# Shaping an antibody against ComFB

An arginine near the end of a target helix meets both antibody chains, lying against aromatic rings of one and hydrogen-bonding to the other. It belongs to competence protein ComFB from Bacilli.

Target sequence: MLTNVMENVARRALQNLIERGYDGCTCERCQNDILAIALNHLPPQYSASPAGEVYIKAKMLEDQAAVDVMQELARAMEIVREHKRHA

Starting antibody Fv: VH: QITLKESGPTLVKPTQTLTLTCTFSGFSVSSSILQVSWIRQPPGKALEWLALILAADMTFNNPSLKSRLTVTKDTSKNQVVLTMTNMDPVDTATYYCARQNATFIFNYWGQGTLVTVSS VL: DIQMTQSPSSLSTSVGDRVTITCRASQGISDELAWYQQKPGKAPKLLIYEASTLYSGVASRFSGSGSGTDFTFTISSLQPEDVATYFCQQHLRGPSTFGQGTKLEIK

Predicted starting complex, target first:
Amino acid sequence: MLTNVMENVARRALQNLIERGYDGCTCERCQNDILAIALNHLPPQYSASPAGEVYIKAKMLEDQAAVDVMQELARAMEIVREHKRHA
Amino acid sequence: QITLKESGPTLVKPTQTLTLTCTFSGFSVSSSILQVSWIRQPPGKALEWLALILAADMTFNNPSLKSRLTVTKDTSKNQVVLTMTNMDPVDTATYYCARQNATFIFNYWGQGTLVTVSS
Amino acid sequence: DIQMTQSPSSLSTSVGDRVTITCRASQGISDELAWYQQKPGKAPKLLIYEASTLYSGVASRFSGSGSGTDFTFTISSLQPEDVATYFCQQHLRGPSTFGQGTKLEIK
Repeated sequence: MLTNVMENVARRALQNLIERGYDGCTCERCQNDILAIALNHLPPQYSASPAGEVYIKAKMLEDQAAVDVMQELARAMEIVREHKRHA
Repeated sequence: QITLKESGPTLVKPTQTLTLTCTFSGFSVSSSILQVSWIRQPPGKALEWLALILAADMTFNNPSLKSRLTVTKDTSKNQVVLTMTNMDPVDTATYYCARQNATFIFNYWGQGTLVTVSS
Repeated sequence: DIQMTQSPSSLSTSVGDRVTITCRASQGISDELAWYQQKPGKAPKLLIYEASTLYSGVASRFSGSGSGTDFTFTISSLQPEDVATYFCQQHLRGPSTFGQGTKLEIK
């Protein structure tokens, strides 16, 4: 099955940050807004196999110059916290 | 090459506030890719994650300790600073700063600093 | 929190022997497990992540396996420089949690 590994990593990182005490809204709409903002600033990393997925995750860990999922999530969280679409 | 080094007092009395610094070489705390955790290891026990600081000063604390922990950055000294209030002998541990990735793997560590809490 | 149970707590064996250390998670963590080496007075060093992926620059005698709750770390042929404490870490859920470590010594 074709998978965007970047999306999977971002979703998991978001859940981890929420579990570590993110103080903004965590409703499904706000989480999707955060993910959309962050993923639109991250290059997609497609894989059609479990082995390819492992390879992509390894590159993300070891490439210091690569786009950082955590930083794009943090930026997206600040944007959504300041401009949330509900009361 | 990124290196990290912890510094601060080695002995603290109960109820005092601990302040530790993590000094970077090869990396700026003003960087948009700042992502550093504090982790401690009590003698003979497992490592315990304490806190994370990201760019734009966004911080996350272990829920079990969150009211006691503050993490900040000092751009003039290129440092990340951990402050932990109301120290108790059970807080005796070696304290590390470490750089992590989005899947919470720690690939760069400081050498650690032992903090003993006793009267 | 996901508890990590590591065994044995210590191990003494000979140069050239195969070493096996296990780590068990209190709930399923897929393949999100890392292994670290820590020598006395030194910082931890990442060896393996994603249960079986060798970190860059790590010797090929180190390997890991497992998924779900049961994981194994192996040194195929123990070398003198491998004397250290070894830790597992789950990296699926916050907060990250660690095993207590296995102290490895040479007979």

Every structure here is computed, and every verdict on binding comes from prediction, not measurement.

Numbering is sequential along each chain. Antibody residues are marked heavy or light; all others, like that arginine, Arg20, are the target's. Each trial alters the reference, the best design so far, and only improvements carry forward.

## Heavy-chain contacts around Arg20 and Met70

Problem 1. Heavy Phe60, in CDR-H2, rests against Leu17, Arg20 and Tyr22. What does heavy F60L do?

Solution. The variant is predicted to bind worse. Its pose is uncertain, so contacts cannot explain why.

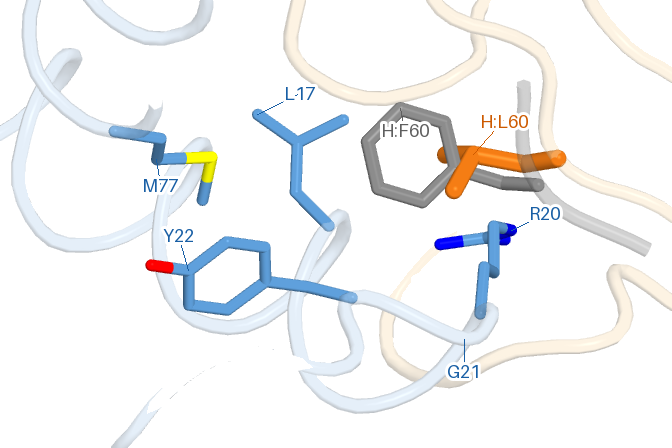
Heavy F60L, old side chain gray and new orange, with target Leu17, Arg20, Gly21, Tyr22 and Met77 in blue. The close-ups each come from a single predicted structure, whose polar contacts are dashed; the description keeps to bonds found in a majority of the models.

Problem 2. Neighbouring heavy Asn61 only grazes Arg20. How does heavy N61H fare?

Solution. It is predicted to bind better and becomes the reference. The histidine's backbone hydrogen-bonds to that of Arg20, so the side chain may help indirectly, by positioning the loop.

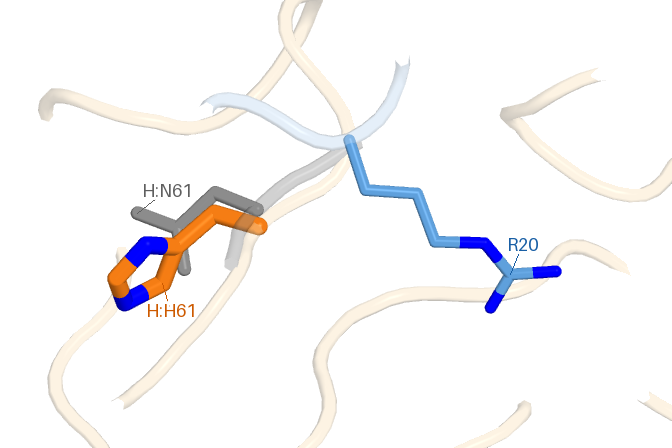
Heavy N61H beside target Arg20.

Problem 3. Heavy Phe60 now touches Met77 as well as Leu17, Arg20 and Tyr22. What does heavy F60L do in this setting?

Solution. Binding is again predicted to be weaker. Leucine contacts Leu17, Arg20, Gly21 and Tyr22 but misses Met77, and light Leu92 and light Gly94 lose hydrogen bonds to Asn16. The ring probably fills this patch more completely.

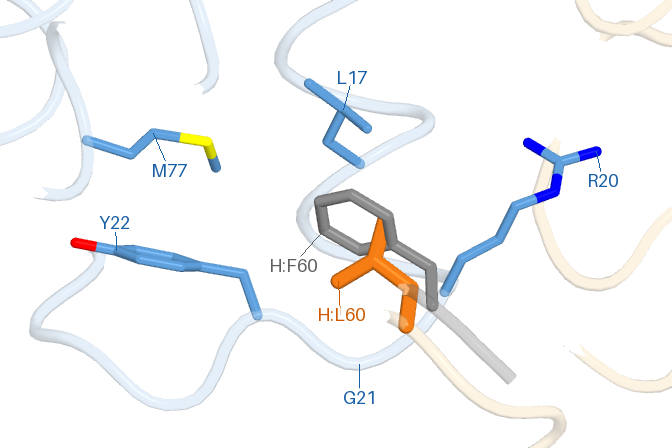
Heavy F60L with target Leu17, Arg20, Gly21, Tyr22 and Met77.

Problem 4. Heavy Phe104, in CDR-H3, nestles among Ala13, Asn16, Leu17, Arg20 and Met70. What follows from heavy F104Y?

Solution. The design is predicted to bind far worse. No reliable pose emerges, but the added hydroxyl may be hard to accommodate in this largely nonpolar hollow.

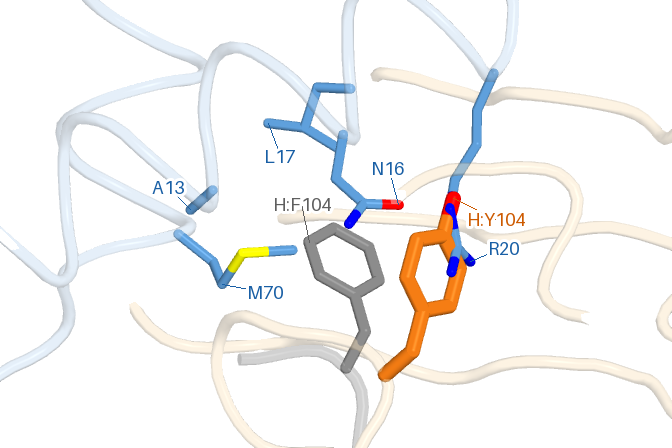
Heavy F104Y, laid onto the reference pose, with target Ala13, Asn16, Leu17, Arg20 and Met70.

Problem 5. Heavy Phe60 lies against Leu17, Arg20, Tyr22 and Met77. How does heavy F60Y compare?

Solution. It is predicted to be very damaging. The variant cannot be placed confidently; one possibility is that its hydroxyl lacks room or a partner.

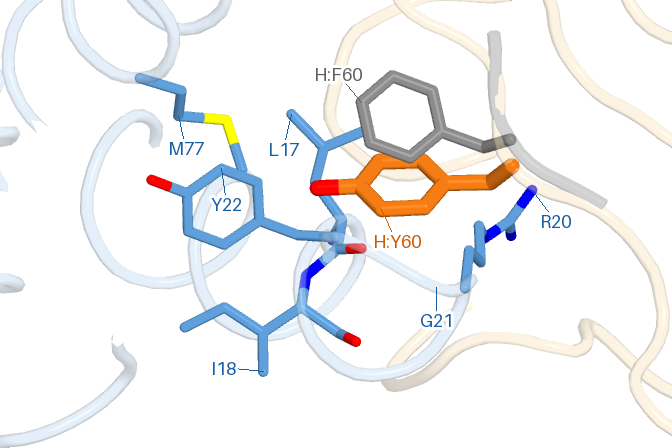
Heavy F60Y, laid onto the reference pose, near target Leu17, Arg20, Tyr22 and Met77.

Problem 6. Heavy Leu54, in CDR-H2, contacts Met70 and Ala74. What is the effect of heavy L54Y?

Solution. Much weaker binding is predicted, with no trustworthy pose. Tyrosine may be too bulky this close to the target helix.

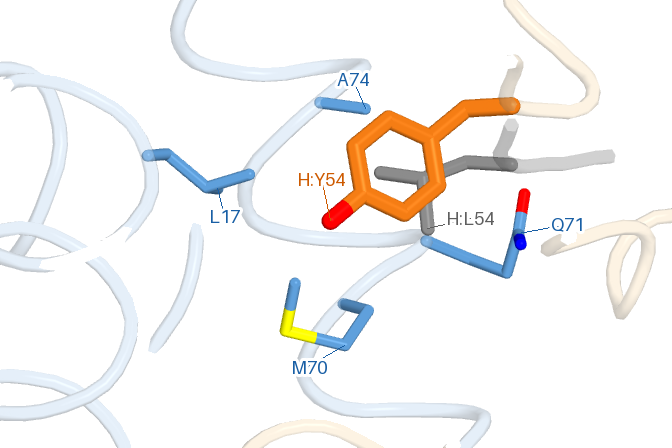
Heavy L54Y with target Leu17, Met70, Gln71 and Ala74.

## CDR-H1 and CDR-L3

Problem 7. Heavy Ile33 brushes Gln64 and Gln71. What happens with heavy I33G?

Solution. The replacement is predicted to be tolerated, with no clear change, and is not kept. Glycine only skims Asp68, and the isoleucine probably contributes little.

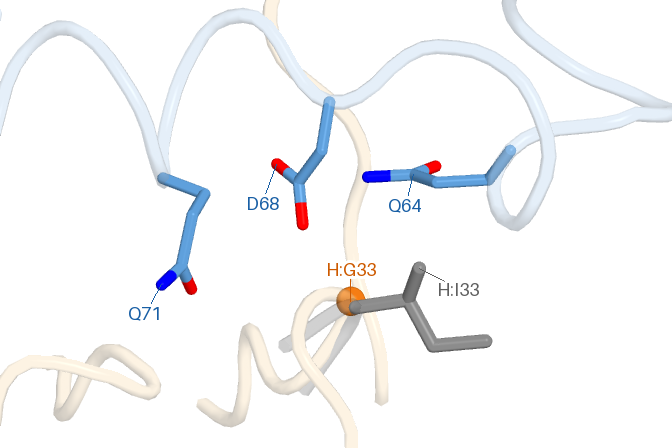
Heavy I33G with target Gln64, Asp68 and Gln71.

Problem 8. The backbone of light Gly94 hydrogen-bonds to Asn16 and Glu19. How does light G94S fare?

Solution. It is predicted to bind worse. Serine keeps the Glu19 bond and presses on Glu19 and Arg20, but the Asn16 bond goes, as does that between heavy His61 and Arg20. Even a small side chain may crowd this turn.

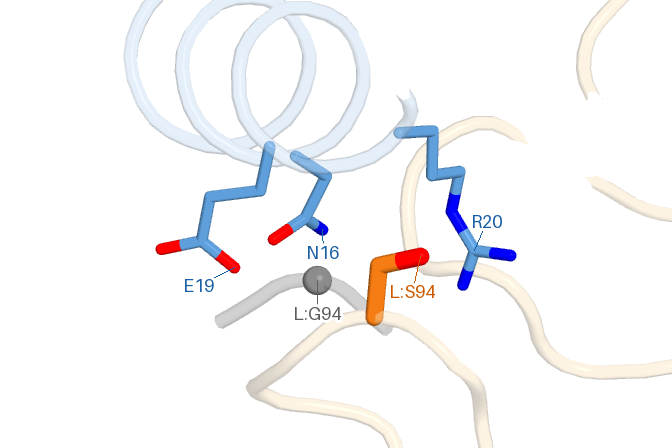
Light G94S with target Asn16, Glu19 and Arg20.

## Along CDR-H3

Problem 9. Heavy Thr103 makes only glancing contact with Val9. What does heavy T103F do?

Solution. The variant is predicted to bind more tightly and becomes the reference. The ring reaches Val9, Lys57, Met60 and Leu61. Burying this hydrophobic surface apparently outweighs losing the bond between heavy His61 and Arg20.

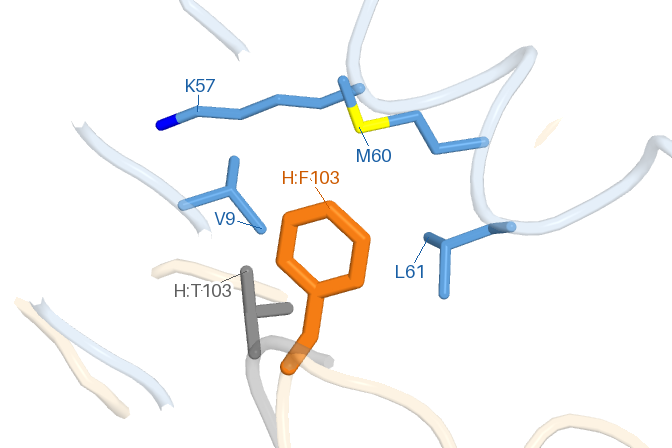
Heavy T103F with target Val9, Lys57, Met60 and Leu61.

Problem 10. Heavy Phe103 now spans Val9, Lys57, Met60 and Leu61. How does heavy F103L compare?

Solution. It is predicted to bind more weakly. Leucine just reaches Val9, suggesting that this patch needs size and shape as well as hydrophobicity.

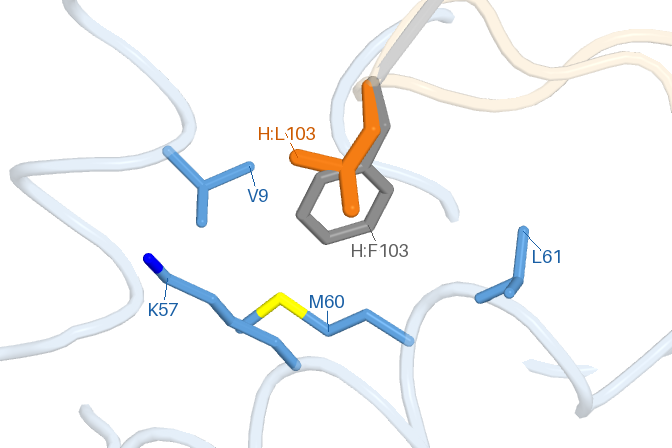
Heavy F103L with target Val9, Lys57, Met60 and Leu61.

Problem 11. Heavy Phe104 still touches Ala13, Asn16, Leu17, Arg20 and Met70. What about heavy F104Q?

Solution. The replacement is predicted to be damaging. Glutamine retains only Asn16, and although heavy Gln100 gains a hydrogen bond to Arg20, that seems not to repay the lost nonpolar packing.

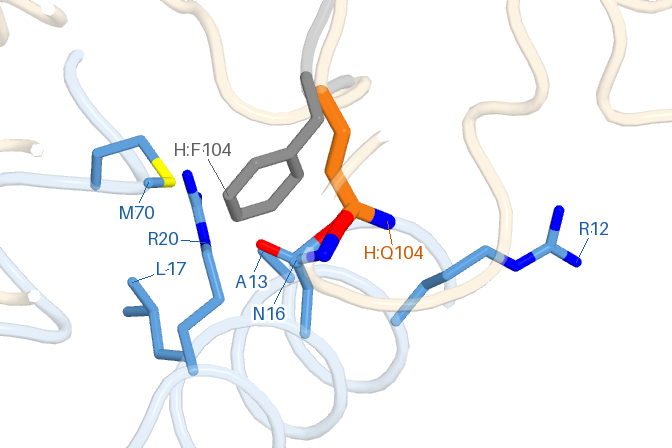
Heavy F104Q near target Ala13, Asn16, Leu17, Arg20 and Met70.

Problem 12. Heavy Asn107 hydrogen-bonds to the backbone of Leu61. What follows from heavy N107L?

Solution. Predicted binding is about the same, so the reference stands. Leucine leans on Gln64, while heavy Asn101 takes over the bond to Leu61, which may compensate.

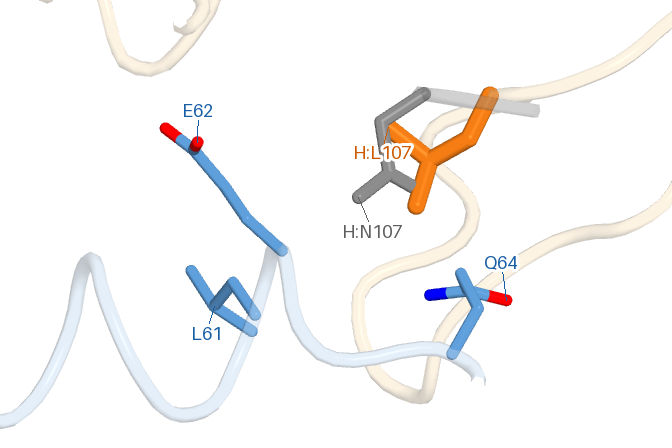
Heavy N107L with target Leu61, Glu62 and Gln64.

Problem 13. Heavy Phe103 covers Val9, Lys57, Met60 and Leu61. What is the effect of heavy F103D?

Solution. The design is predicted to bind far worse. Aspartate leaves the patch and merely grazes Arg12 and Asn16, while light-chain hydrogen bonds to Asn16 and Arg20 are lost. Despite nearby positive charges, a short acid appears a poor match for this greasy surface.

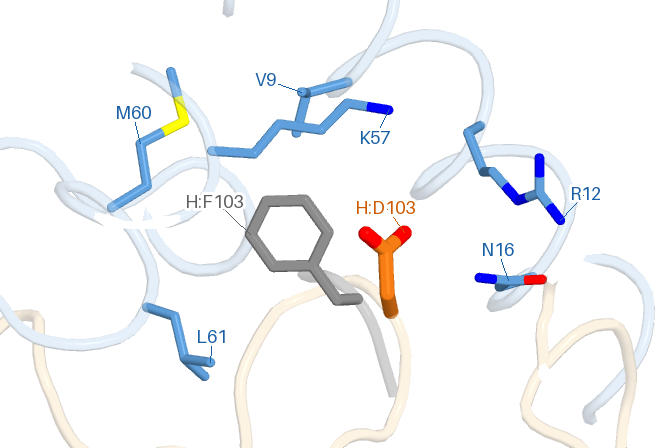
Heavy F103D with target Val9, Arg12, Asn16, Lys57, Met60 and Leu61.

Problem 14. Heavy Ala102 sits against Val69 and Met70. What happens with heavy A102G?

Solution. It is predicted to be very damaging. Glycine scarcely meets Ala13 and Met70, the pose shifts, and heavy Leu54 loses Leu17 and Ala74. The methyl group probably seats the loop, and glycine's flexibility may loosen it further.

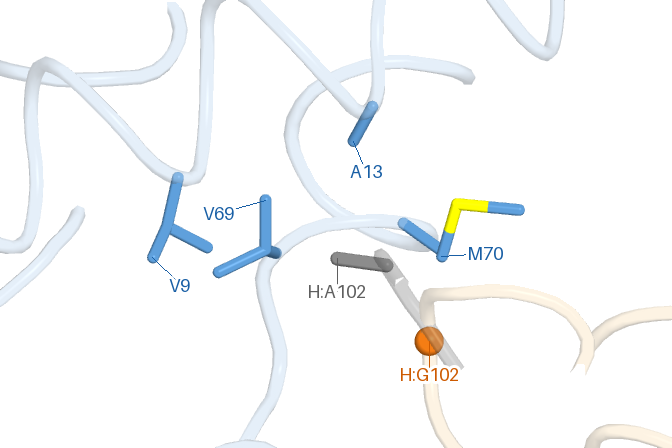
Heavy A102G with target Val9, Ala13, Val69 and Met70.

## Where CDR-L3 and CDR-H3 meet

Problem 15. Light His91 has faint contact with Arg12 and Asn16. How does light H91N fare?

Solution. The replacement is predicted to be advantageous and joins the reference. Its backbone hydrogen-bonds to Asn16, and heavy Leu52 gains contact with Arg20. The smaller side chain may let the loop settle closer.

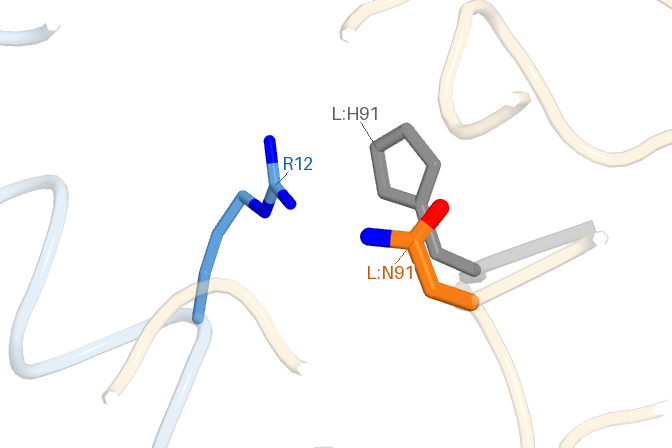
Light H91N beside target Arg12.

Problem 16. Heavy Ile105 rests on Leu61. What does heavy I105V do?

Solution. It is predicted to be tolerated, without clear gain, so isoleucine stays. Valine hardly reaches Leu61, but heavy Asn101 now touches that residue and light Asp31 forms a salt bridge with Arg12, perhaps balancing the loss.

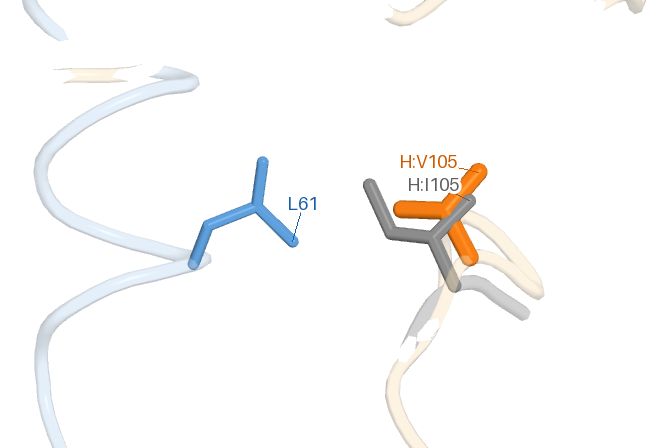
Heavy I105V beside target Leu61.

Problem 17. Heavy Phe103 contacts Val9, Lys57, Met60, Leu61 and now Ala66. How does heavy F103Y compare?

Solution. It is predicted to bind much more weakly. Tyrosine keeps Val9, Lys57 and Leu61 but trades Met60 and Ala66 for Arg12, and heavy Phe104 loses Ala13. The hydroxyl probably resists burial and displaces the ring.

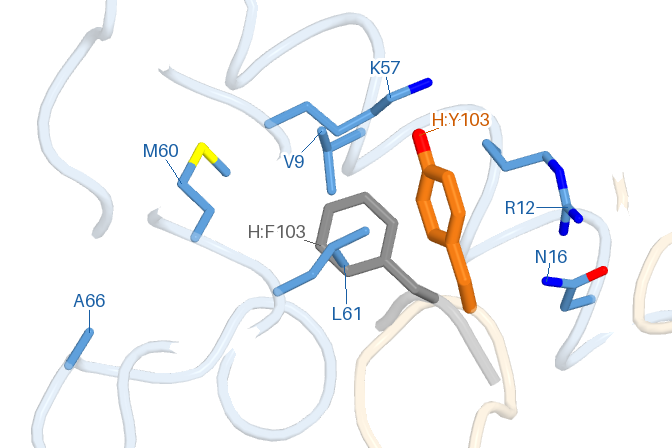
Heavy F103Y near target Val9, Arg12, Lys57, Met60, Leu61 and Ala66.

## The whole interface

The best design carries heavy N61H, heavy T103F and light H91N. It is predicted to bind far better than the start, with a confidently modelled interface.

Final sequence: VH: QITLKESGPTLVKPTQTLTLTCTFSGFSVSSSILQVSWIRQPPGKALEWLALILAADMTFHNPSLKSRLTVTKDTSKNQVVLTMTNMDPVDTATYYCARQNAFFIFNYWGQGTLVTVSS VL: DIQMTQSPSSLSTSVGDRVTITCRASQGISDELAWYQQKPGKAPKLLIYEASTLYSGVASRFSGSGSGTDFTFTISSLQPEDVATYFCQQNLRGPSTFGQGTKLEIK

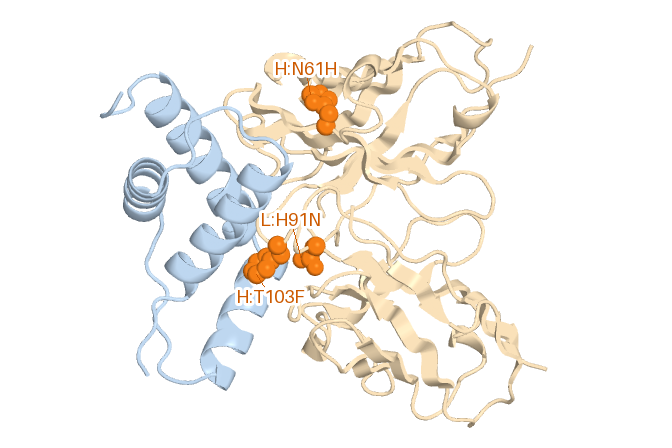
The final complex, target pale blue and antibody pale orange, with side chains that differ from the start as orange spheres.

The predictions favor a hydrophobic CDR-H3 tip: alanine at heavy 102 against Val69 and Met70, phenylalanine at heavy 103 over Val9, Met60 and Leu61, and phenylalanine at heavy 104 among Ala13, Leu17 and Met70. In CDR-H2, they favor leucine at heavy 54, phenylalanine at heavy 60 beside Arg20 and Tyr22, and histidine at heavy 61, although the final contacts do not explain that last preference.

The light chain supplies polar partners, with salt bridges to Arg12, Glu19 and Lys57. Near Asn16, compact residues are preferred: asparagine at light 91 and glycine at light 94. Heavy 33, 105 and 107 each tolerate the one replacement tried.

The predictions argue against tyrosine at heavy 54, 60, 103 or 104, against smaller or polar substitutes for those phenylalanines, and against removing the methyl group at heavy 102.